# Antibody variants against a Bacillota N-acetyltransferase

The target is an N-acetyltransferase from Bacillota: MDTVYWIETPRLRLRCLTPEDAPALWSCRNDPLCAQYQHWADTSPEAIRQWIEQFRSCRFLSQEPEQHYAICQKEGQMVGDLSWFYNPSDRCITLGYTIARPYQRKGYAFEILSALIRRAREEFPMLDLVALVEPENIPSIRLLEKLGFQQECWAEKIHSFIYSIPAENQNGADAL

The starting antibody Fv, numbered sequentially along each chain: VH: QVQLQESGPGLVKPSQTLSLTCSFSGFSEPVSSISAGWIRQPSGKGLEWLAYINRSDVTKYNPSLKSRLTISKDTSKNQVSLKITSVTAADTAVYFCARSRYYIFAYWGQGTLVTVSS VL: DIQMTQSTSSLSASVGDRVTITCRASQRIDIFLAWYQQKPGKAVKLLIYYAAVLQSGVPSRFSGSGSGTDYTLTISSLQQEDFATYFCQQDDKFPFTFGQGTKLEIK

Predicted complex (target, then binder):
């Protein structure tokens, strides 16, 4: 078995990006409805290929600053991607996601993010989980609320709400 | 190949402390890097989760027994332990340890019977 | 606490039958449901996790389905070795809780 799947859910798998993902990733990043609240600068085929090469040797549950993963169906087709940003100074993991338009409204984001959040909270119970969302992105806000995120504050400089699932404190005995 | 083995006293008198150990063998990861839990089953009844300890040693307990339970790891012996204080006949059960991966109990021991009787 | 209910305590079926065992959660648990098989004197065996993901080494005749609060375990063609008690368990919220069990008896 050459492919490592970090997460398996009823319909989806999470894995490292591969060069074979380039057409699907390009299609998603150049779809106006997928790009509506994203700030991708260079979405040419060459830029996409180079971006995949940069992140394809991924690590899971990582304390490195930035990781990216493919969300795929059991058959291998990429349906979206996940971003993982570790920020030790803020004691948080920031999560991002995109689901390609043909695969939206199937509950895919909720399914894979529910499993990922479970892993992150088990591995890093002392870190906040954070997501940034523009106020106009109502579908993402509803998803975050369904996943258990709470609105924490407004970040004017980035035109985004900050949503979080707060860190689990150690039980009372562990505070000793 | 991989195995979990519970070890316990068999018989415990009421009001005493029940102590159980779970030994891990054949796993590629040591107890210090895994999550584990304890589950019990009274005779002819269902399963009841008792306690959980993760790889960072964060613990969770069933609230119905919370003040009586302690789960811990002994990394030098590659063991996980459970203590239950002030036992009564209601604590008579088969006790299982299990290795958890992200709250999923994938590997269980065969169980050890503990009887609480005067 | 989330109560897990298996409304059927015992089922009888013949080798080759399709068997369905049900489980209901008292509140929404989405994908966070596991199925276990228990045989006397043996270690409990994980069959299904995340409601429908088959554990490695478990025969493909076992499958899980459901989301939200209502879940099923299906054995598509019952085999002699499938005589056992089956438990569901939610792992969405502490405390983890189990269904009461369904004993499958083979005629």
């Amino acid at each position: 078995m050459d492919t490592v799947y970090w997460i398996e859910t009823p319909r989806l798998r999470l894995r490292c990006l591969t060069p074979e993902d380039a057409p699907a990733l390009w299609s998603c990043r150049n779809d106006p409805l997928c790009a509506q609240y994203q700030h991708w600068a260079d979405t040419s085929p060459e830029a996409i290929r180079q971006w995949i090469e940069q992140f394809r040797s991924c690590r899971f549950l990582s304390q490195e600053p930035e990781q990216h993963y493919a969300i795929c169906q059991k058959e291998g087709q990429m349906v979206g991607d996940l971003s993982w940003f570790y920020n030790p100074s803020d004691r948080c993991i920031t999560l991002g996601y995109t689901i390609a338009r043909p695969y939206q409204r199937k509950g895919y984001a909720f399914e894979i993010l529910s499993a990922l959040i479970r892993r992150a909270r088990e591995e890093f119970p002392m870190l906040d989980l954070v997501a940034l969302v523009e106020p106009e992105n109502i579908p993402s806000i509803r998803l975050l609320e369904k996943l258990g995120f709470q609105q924490e504050c407004w970040a004017e400089k980035i035109h985004s709400f900050i949503y979080s699932i707060p860190a689990e404190n150690q039980n009372g005995a562990d505070a000793l | 190949q991989v195995q979990l083995q519970e070890s316990g006293p068999g018989l415990v008198k009421p009001s005493q402390t029940l102590s159980l150990t779970c030994s891990f063998s054949g796993f590629s990861e040591p107890v210090s890097s895994i999550s584990a839990g304890w589950i019990r089953q009274p005779s002819g009844k269902g399963l009841e989760w008792l306690a959980y300890i993760n790889r960072s040693d964060v613990t969770k307990y069933n609230p119905s027994l919370k003040s009586r339970l302690t789960i811990s790891k002994d990394t030098s012996k590659n063991q996980v332990s459970l203590k239950i204080t002030s036992v009564t006949a209601a604590d008579t059960a088969v006790y299982f340890c299990a290795r958890s991966r992200y709250y999923i109990f994938a590997y269980w021991g065969q169980g050890t019977l503990v009887t609480v009787s005067s | 606490d989330i109560q897990m209910t298996q409304s059927t305590s015992s089922l009888s079926a013949s080798v080759g039958d399709r068997v369905t065992i049900t489980c209901r959660a008292s509140q929404r648990i989405d994908i966070f449901l596991a199925w276990y098989q228990q045989k006397p004197g043996k270690a409990v065996k994980l069959l299904i996790y995340y409601a429908a993901v088959l554990q490695s080494g478990v025969p493909s005749r076992f499958s899980g389905s459901g989301s939200g609060t209502d879940y099923t375990l299906t054995i598509s063609s019952l085999q002699q070795e499938d005589f056992a008690t089956y438990f569901c368990q939610q792992d969405d919220k502490f405390p983890f809780t189990f269904g009461q069990g369904t004993k499958l008896e083979i005629k």

All structures and outcomes here are computed rather than measured, with each swap judged by how a structure prediction model scores the interface.

## 1. VH S35R/Y61Q

Problem: What does VH S35R/Y61Q do to the starting design?

Solution: It is expected to hurt greatly, so the start remains the current lead. VH Ser35 in CDR-H1 hydrogen-bonds to target Glu122, while VH Tyr61 in CDR-H2 has no steady contact. The variant cannot be placed confidently on the target. Arginine may be too long for serine's space despite its complementary charge, but neither swap is tested alone.

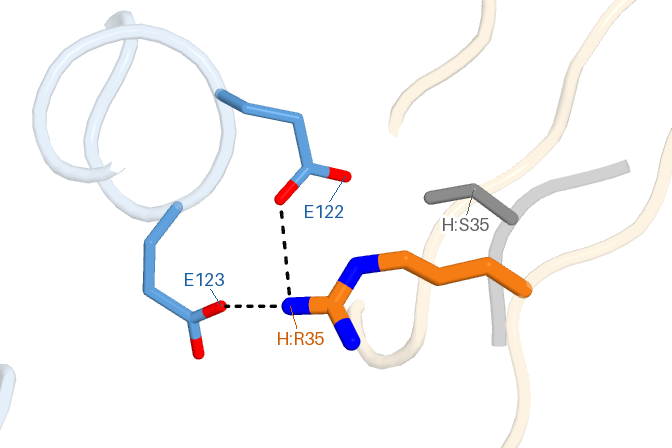
VH S35R near target Glu122 and Glu123, with the old side chain gray, the new one orange and target residues blue. These views use one predicted model apiece and draw its polar contacts as dashes; only those that persist from model to model count as bonds in the text.

## 2. VH S56A/V58I

Problem: How does VH S56A/V58I, in CDR-H2, fare?

Solution: It is a better predicted binder and becomes the current lead. VH Ser56 has no steady contact, whereas Ala56 rests against target Pro125 and Met126. VH residue 58 moves from target Pro125 to Glu168 and Asn169, and VH Thr59 gains a hydrogen bond to target Gln170. The more hydrophobic pair seems to spread CDR-H2 across both target loop segments, though the credit cannot be divided.

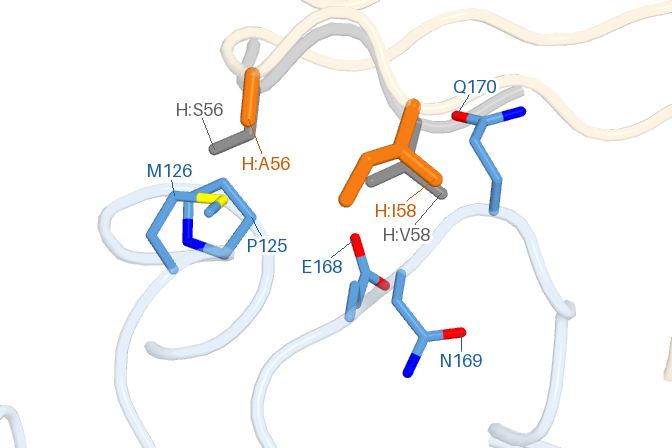
VH S56A/V58I with target Pro125, Met126 and Glu168 to Gln170, the old binder overlaid on the new pose.

## 3. VL V53L

Problem: What follows from VL V53L in CDR-L2?

Solution: The variant is inferior by the score and is dropped. VL Val53 lies against target Glu8, Thr9 and Pro10, but leucine loses the proline. The bond from VH Thr59 to target Gln170 also disappears. Compact valine probably fits this surface more closely.

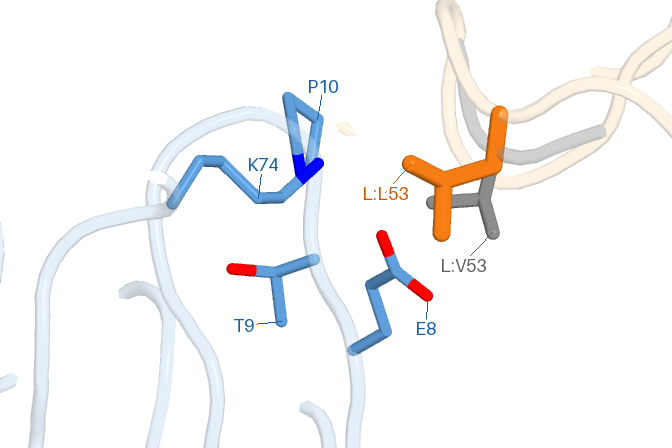
VL V53L with target Glu8, Thr9, Pro10 and Lys74.

## 4. VH I58T

Problem: How does VH I58T compare with the current lead?

Solution: It is a far poorer predicted binder, so isoleucine stays. VH Thr58 keeps target Asn169 but loses Glu168. Nearby, VH Ala56 leaves target Met126, and VH Thr59 loses its bond to target Gln170. The larger, nonpolar isoleucine appears to support this whole stretch of CDR-H2.

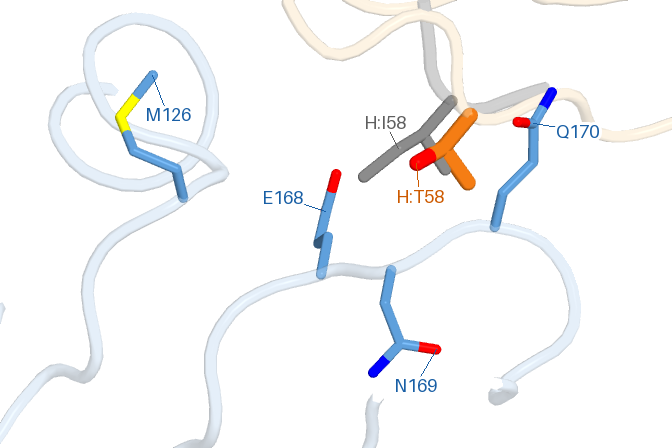
VH I58T with target Met126, Glu168, Asn169 and Gln170.

## 5. VH Y103F

Problem: What is the effect of VH Y103F in CDR-H3?

Solution: The score is essentially unchanged, and the current lead keeps tyrosine. Both rings lie against target Arg118 and Leu176, but phenylalanine lacks the hydroxyl that bonds to target Glu168. That bond seems dispensable here.

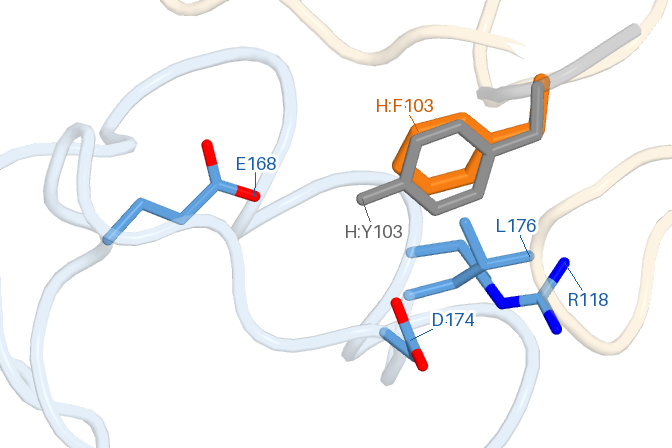
VH Y103F with target Arg118, Glu168, Asp174 and Leu176.

## 6. VH K60R

Problem: What does VH K60R, in CDR-H2, do?

Solution: This swap is expected to help and is carried forward. VH Lys60 only grazes the target's C-terminal loop, whereas arginine hydrogen-bonds to its backbone at Asn169 and Gln170. The broad guanidinium group, rich in hydrogen-bond donors, probably suits these carbonyls. VH Ile58 also gains contact with target Gln170, and VL Phe94 with target Asp174, although VH Tyr102 loses a hydrogen bond to target Arg119.

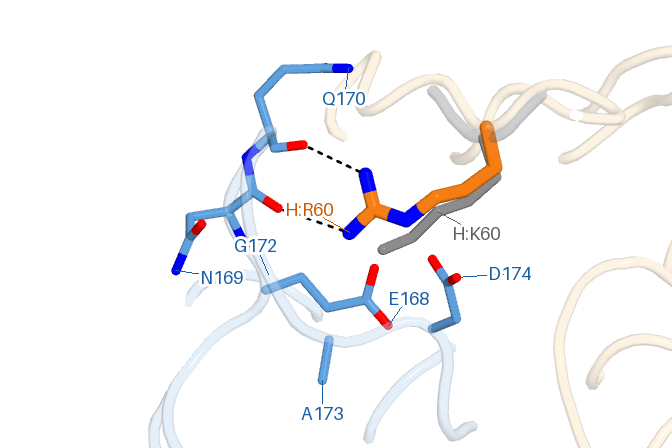
VH K60R with target Glu168 to Gln170 and Gly172 to Asp174.

## 7. VH R55N / VL D91N

Problem: How does the pair VH R55N / VL D91N fare?

Solution: It is far inferior by the score and is set aside. In the current lead, VH Arg55 forms a salt bridge with target Glu123 and touches Pro125, while VL Asp91 in CDR-L3 makes a backbone hydrogen bond to target Arg118. The variant has no reliable placement. Each swap removes a charge complementary to the target helix, so either could be responsible.

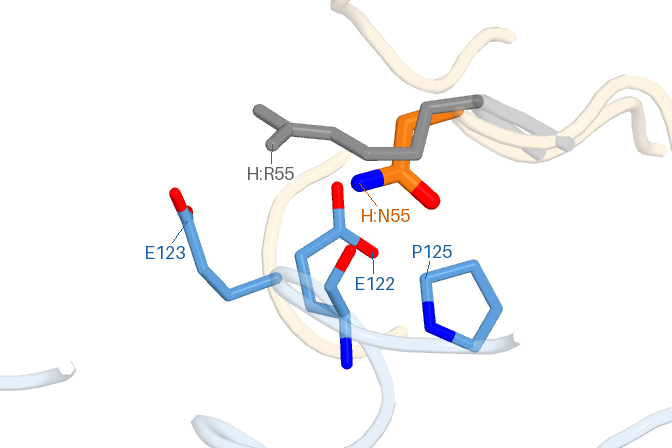
VH R55N overlaid on the earlier pose, with target Glu122, Glu123 and Pro125.

## 8. VH A56F/Y103F

Problem: What happens with VH A56F/Y103F?

Solution: Predicted binding is much poorer, and neither swap is kept. VH Phe56 adds target Glu123 to alanine's Pro125 contact, while VH Phe103 retains target Arg118 but loses Leu176 and Glu168. Contacts appear elsewhere, including VH Tyr102 with target Leu61, yet VH Asn54 and Ile58 both lose target Glu168. Since Y103F alone is neutral in an earlier lead, bulk at position 56 is the likelier cause.

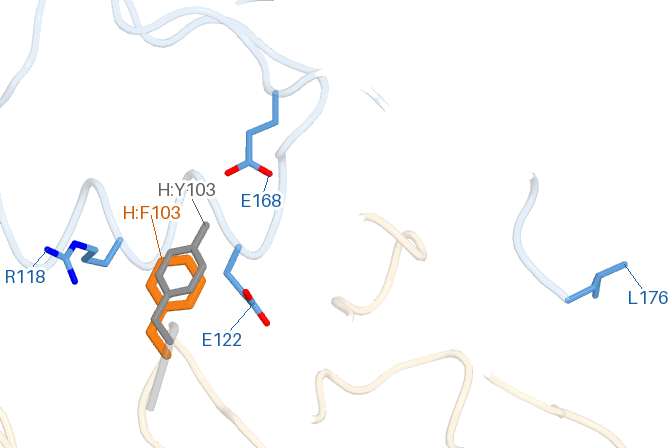
VH Y103F with target Arg118, Glu122, Glu168 and Leu176.

## 9. VL Y50D/F94H

Problem: How does VL Y50D/F94H compare?

Solution: The pair is expected to hurt badly, so the current lead stands. VL Tyr50 in CDR-L2 covers target Ala115. VL Phe94 in CDR-L3 lies against target Asp174 and Leu176 and shares a backbone hydrogen bond with Asp174. The variant's pose is uncertain. More polar side chains plausibly give up useful packing at one site or both.

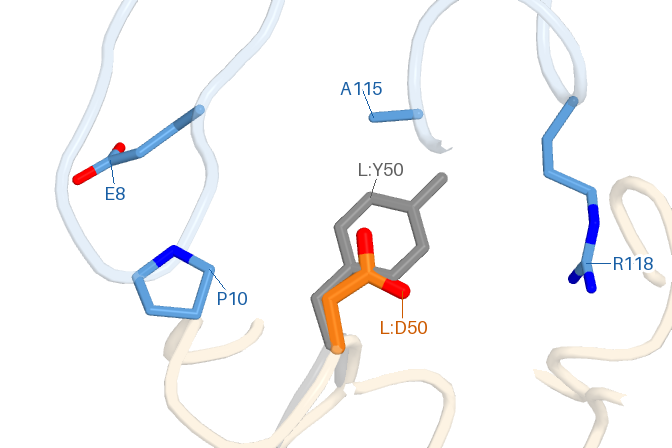
VL Y50D overlaid on the earlier pose, with target Glu8, Pro10, Ala115 and Arg118.

## 10. VH Y102R/Y103W

Problem: What does VH Y102R/Y103W do in CDR-H3?

Solution: It gives a far poorer predicted binder and is discarded. VH Tyr102 rests on target Arg118 and Arg119, while VH Tyr103 contacts Arg118, Glu168 and Leu176. The model finds no convincing arrangement for the variant. The new arginine may be repelled by the target's arginines, or tryptophan may be too large.

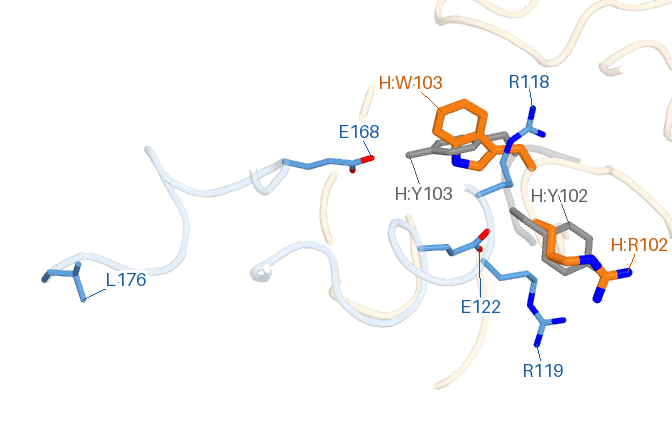
VH Y102R/Y103W with target Arg118, Arg119, Glu122, Glu168 and Leu176.

## 11. VH R55N/Y103D

Problem: What follows from VH R55N/Y103D?

Solution: By the score it is far inferior, and the current lead is retained. The swaps remove both the charge that pairs with target Glu123 and the ring against target Arg118 and Leu176. No trustworthy pose emerges. Aspartate might also repel target Glu168, but the effects are not separated.

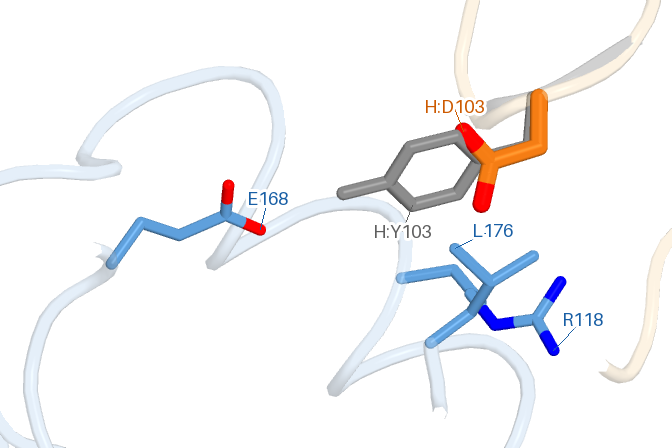
VH Y103D overlaid on the earlier pose, with target Arg118, Glu168 and Leu176.

## 12. VH S100I

Problem: How does VH S100I, in CDR-H3, fare?

Solution: It is superior by the score and becomes the current lead. Serine and isoleucine both merely brush target Glu122, so direct contact does not explain the gain. Elsewhere, VH Tyr102 regains its hydrogen bond to target Arg119, and VL Asp91 forms a salt bridge with target Arg118. Isoleucine may act indirectly by steadying the loop.

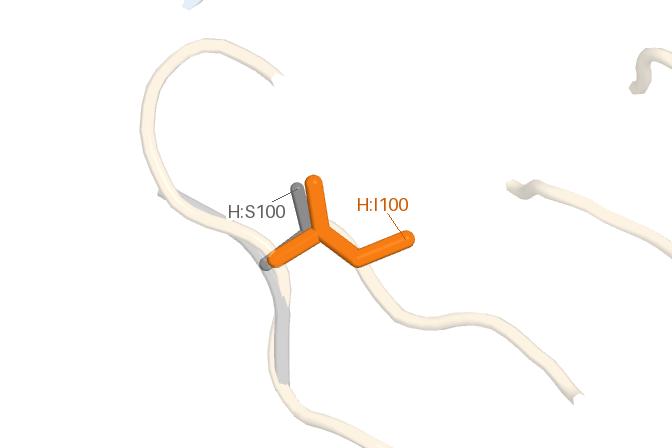
VH S100I, with no target residue near enough to be drawn.

## 13. VH Y103G / VL D91R

Problem: What is the effect of VH Y103G / VL D91R?

Solution: Together they are expected to hurt severely, and neither is adopted. Glycine removes the ring against target Arg118 and Leu176, while arginine reverses the charge that pairs with Arg118. The variant cannot be positioned reliably, so lost packing and repulsion remain inferences.

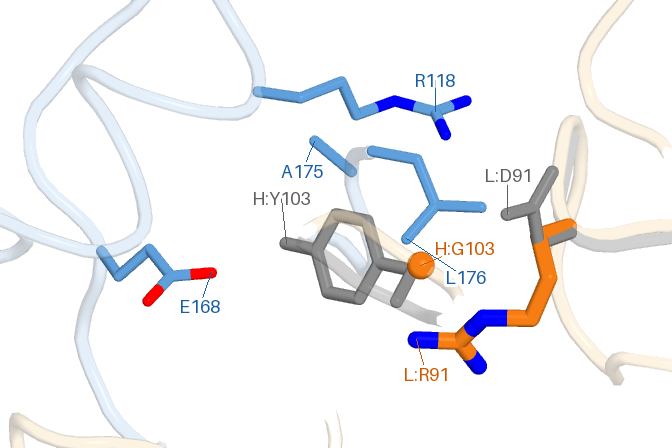
VH Y103G / VL D91R overlaid on the earlier pose, with target Arg118, Glu168, Ala175 and Leu176.

## 14. VH Y52E / VL V53R

Problem: What happens with VH Y52E / VL V53R?

Solution: The result is a much poorer predicted binder, leaving the current lead in place. VH Tyr52 lightly touches target Glu122, and VL Val53 fits against target Glu8, Thr9 and Pro10. The variant yields no dependable pose. Glutamate may repel Glu122, and arginine, like leucine, may be too long for valine's site.

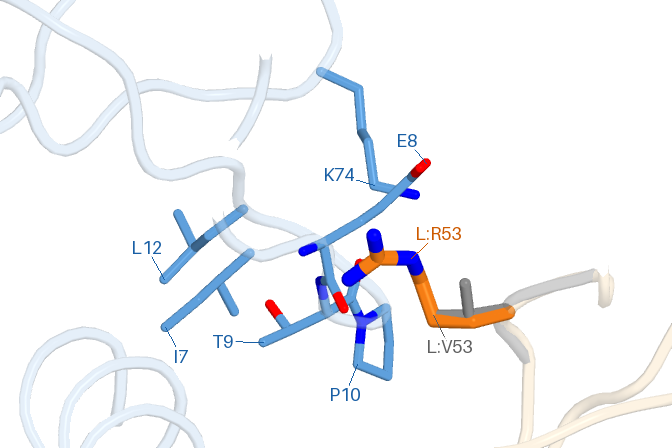
VL V53R overlaid on the earlier pose, with target Ile7 to Pro10, Leu12 and Lys74.

## 15. VH I100A/Y103F

Problem: How does VH I100A/Y103F compare?

Solution: It is far inferior by the score and is not kept. VH Ala100 loses the slight contact with target Glu122, while VH Phe103 keeps target Arg118 and Leu176. VH Tyr52 gains a hydrogen bond to Glu122, but VH Tyr102 loses its bond to target Arg119, and VH Arg55 loses target Pro125 and the Glu123 backbone. Given the earlier neutrality of Y103F, reduced bulk at position 100 is the likelier cause, though the swaps may interact.

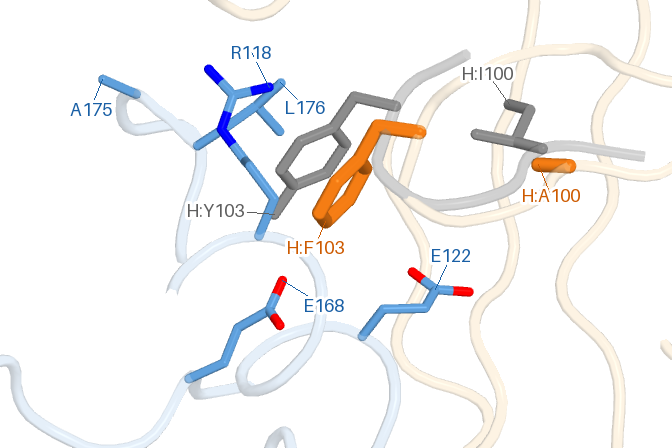
VH I100A/Y103F with target Arg118, Glu122, Glu168, Ala175 and Leu176.

## 16. VH T59S

Problem: What does VH T59S, in CDR-H2, do?

Solution: Predicted binding is about the same, and threonine stays. Both residues make backbone and side-chain hydrogen bonds to target Gln170, suggesting that threonine's methyl group contributes little.

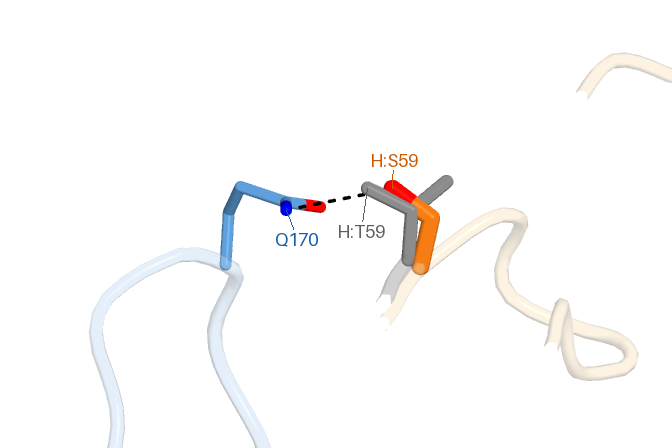
VH T59S with target Gln170.

## What the predictions favor

The best design is variant 12, which carries VH S56A/V58I/K60R/S100I. It is a far better predicted binder than the start, and its interface is modelled with confidence.

Its sequence is: VH: QVQLQESGPGLVKPSQTLSLTCSFSGFSEPVSSISAGWIRQPSGKGLEWLAYINRADITRYNPSLKSRLTISKDTSKNQVSLKITSVTAADTAVYFCARIRYYIFAYWGQGTLVTVSS VL: DIQMTQSTSSLSASVGDRVTITCRASQRIDIFLAWYQQKPGKAVKLLIYYAAVLQSGVPSRFSGSGSGTDYTLTISSLQQEDFATYFCQQDDKFPFTFGQGTKLEIK

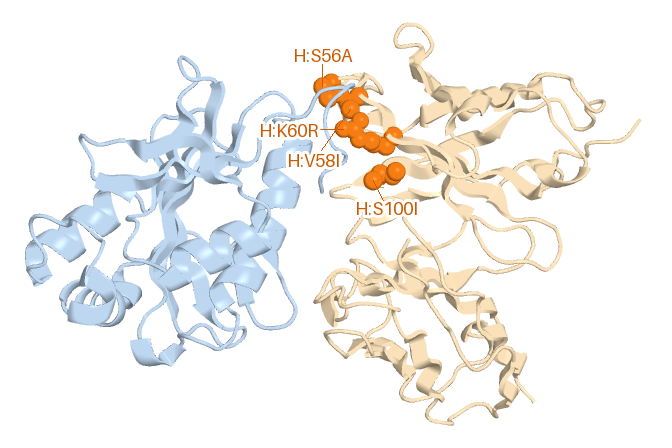
The whole final complex, with the target pale blue, the binder pale orange and side chains that differ from the start as orange spheres.

Along the target's helical surface, the predictions favor complementary charges among aromatic rings. VL Asp91 pairs with target Arg118, and VH Arg55 with target Glu123. VH Tyr102 and Tyr103 and VL Phe32 and Tyr50 supply the packing, while small, polar VH Ser35 bonds to target Glu122. Evidence here comes mostly from modelled contacts and paired swaps, so individual contributions are uncertain.

At the target's loops, the predictions favor a small residue at VH 56 against Pro125 and Met126, isoleucine at VH 58, threonine or serine at VH 59 for Gln170, and arginine at VH 60 for the Asn169 backbone and Asp174. VL Phe94 and Phe96 cover target Leu176. Compact valine suits VL 53 beside target Pro10, and isoleucine suits VH 100 despite hardly meeting the target.

The predictions disfavor a longer side chain at VL 53 and a smaller polar one at VH 58. Less directly, they argue against bulk at VH 35 or 56, removing interface rings, and neutralizing or reversing the charges that face target Arg118 and Glu123.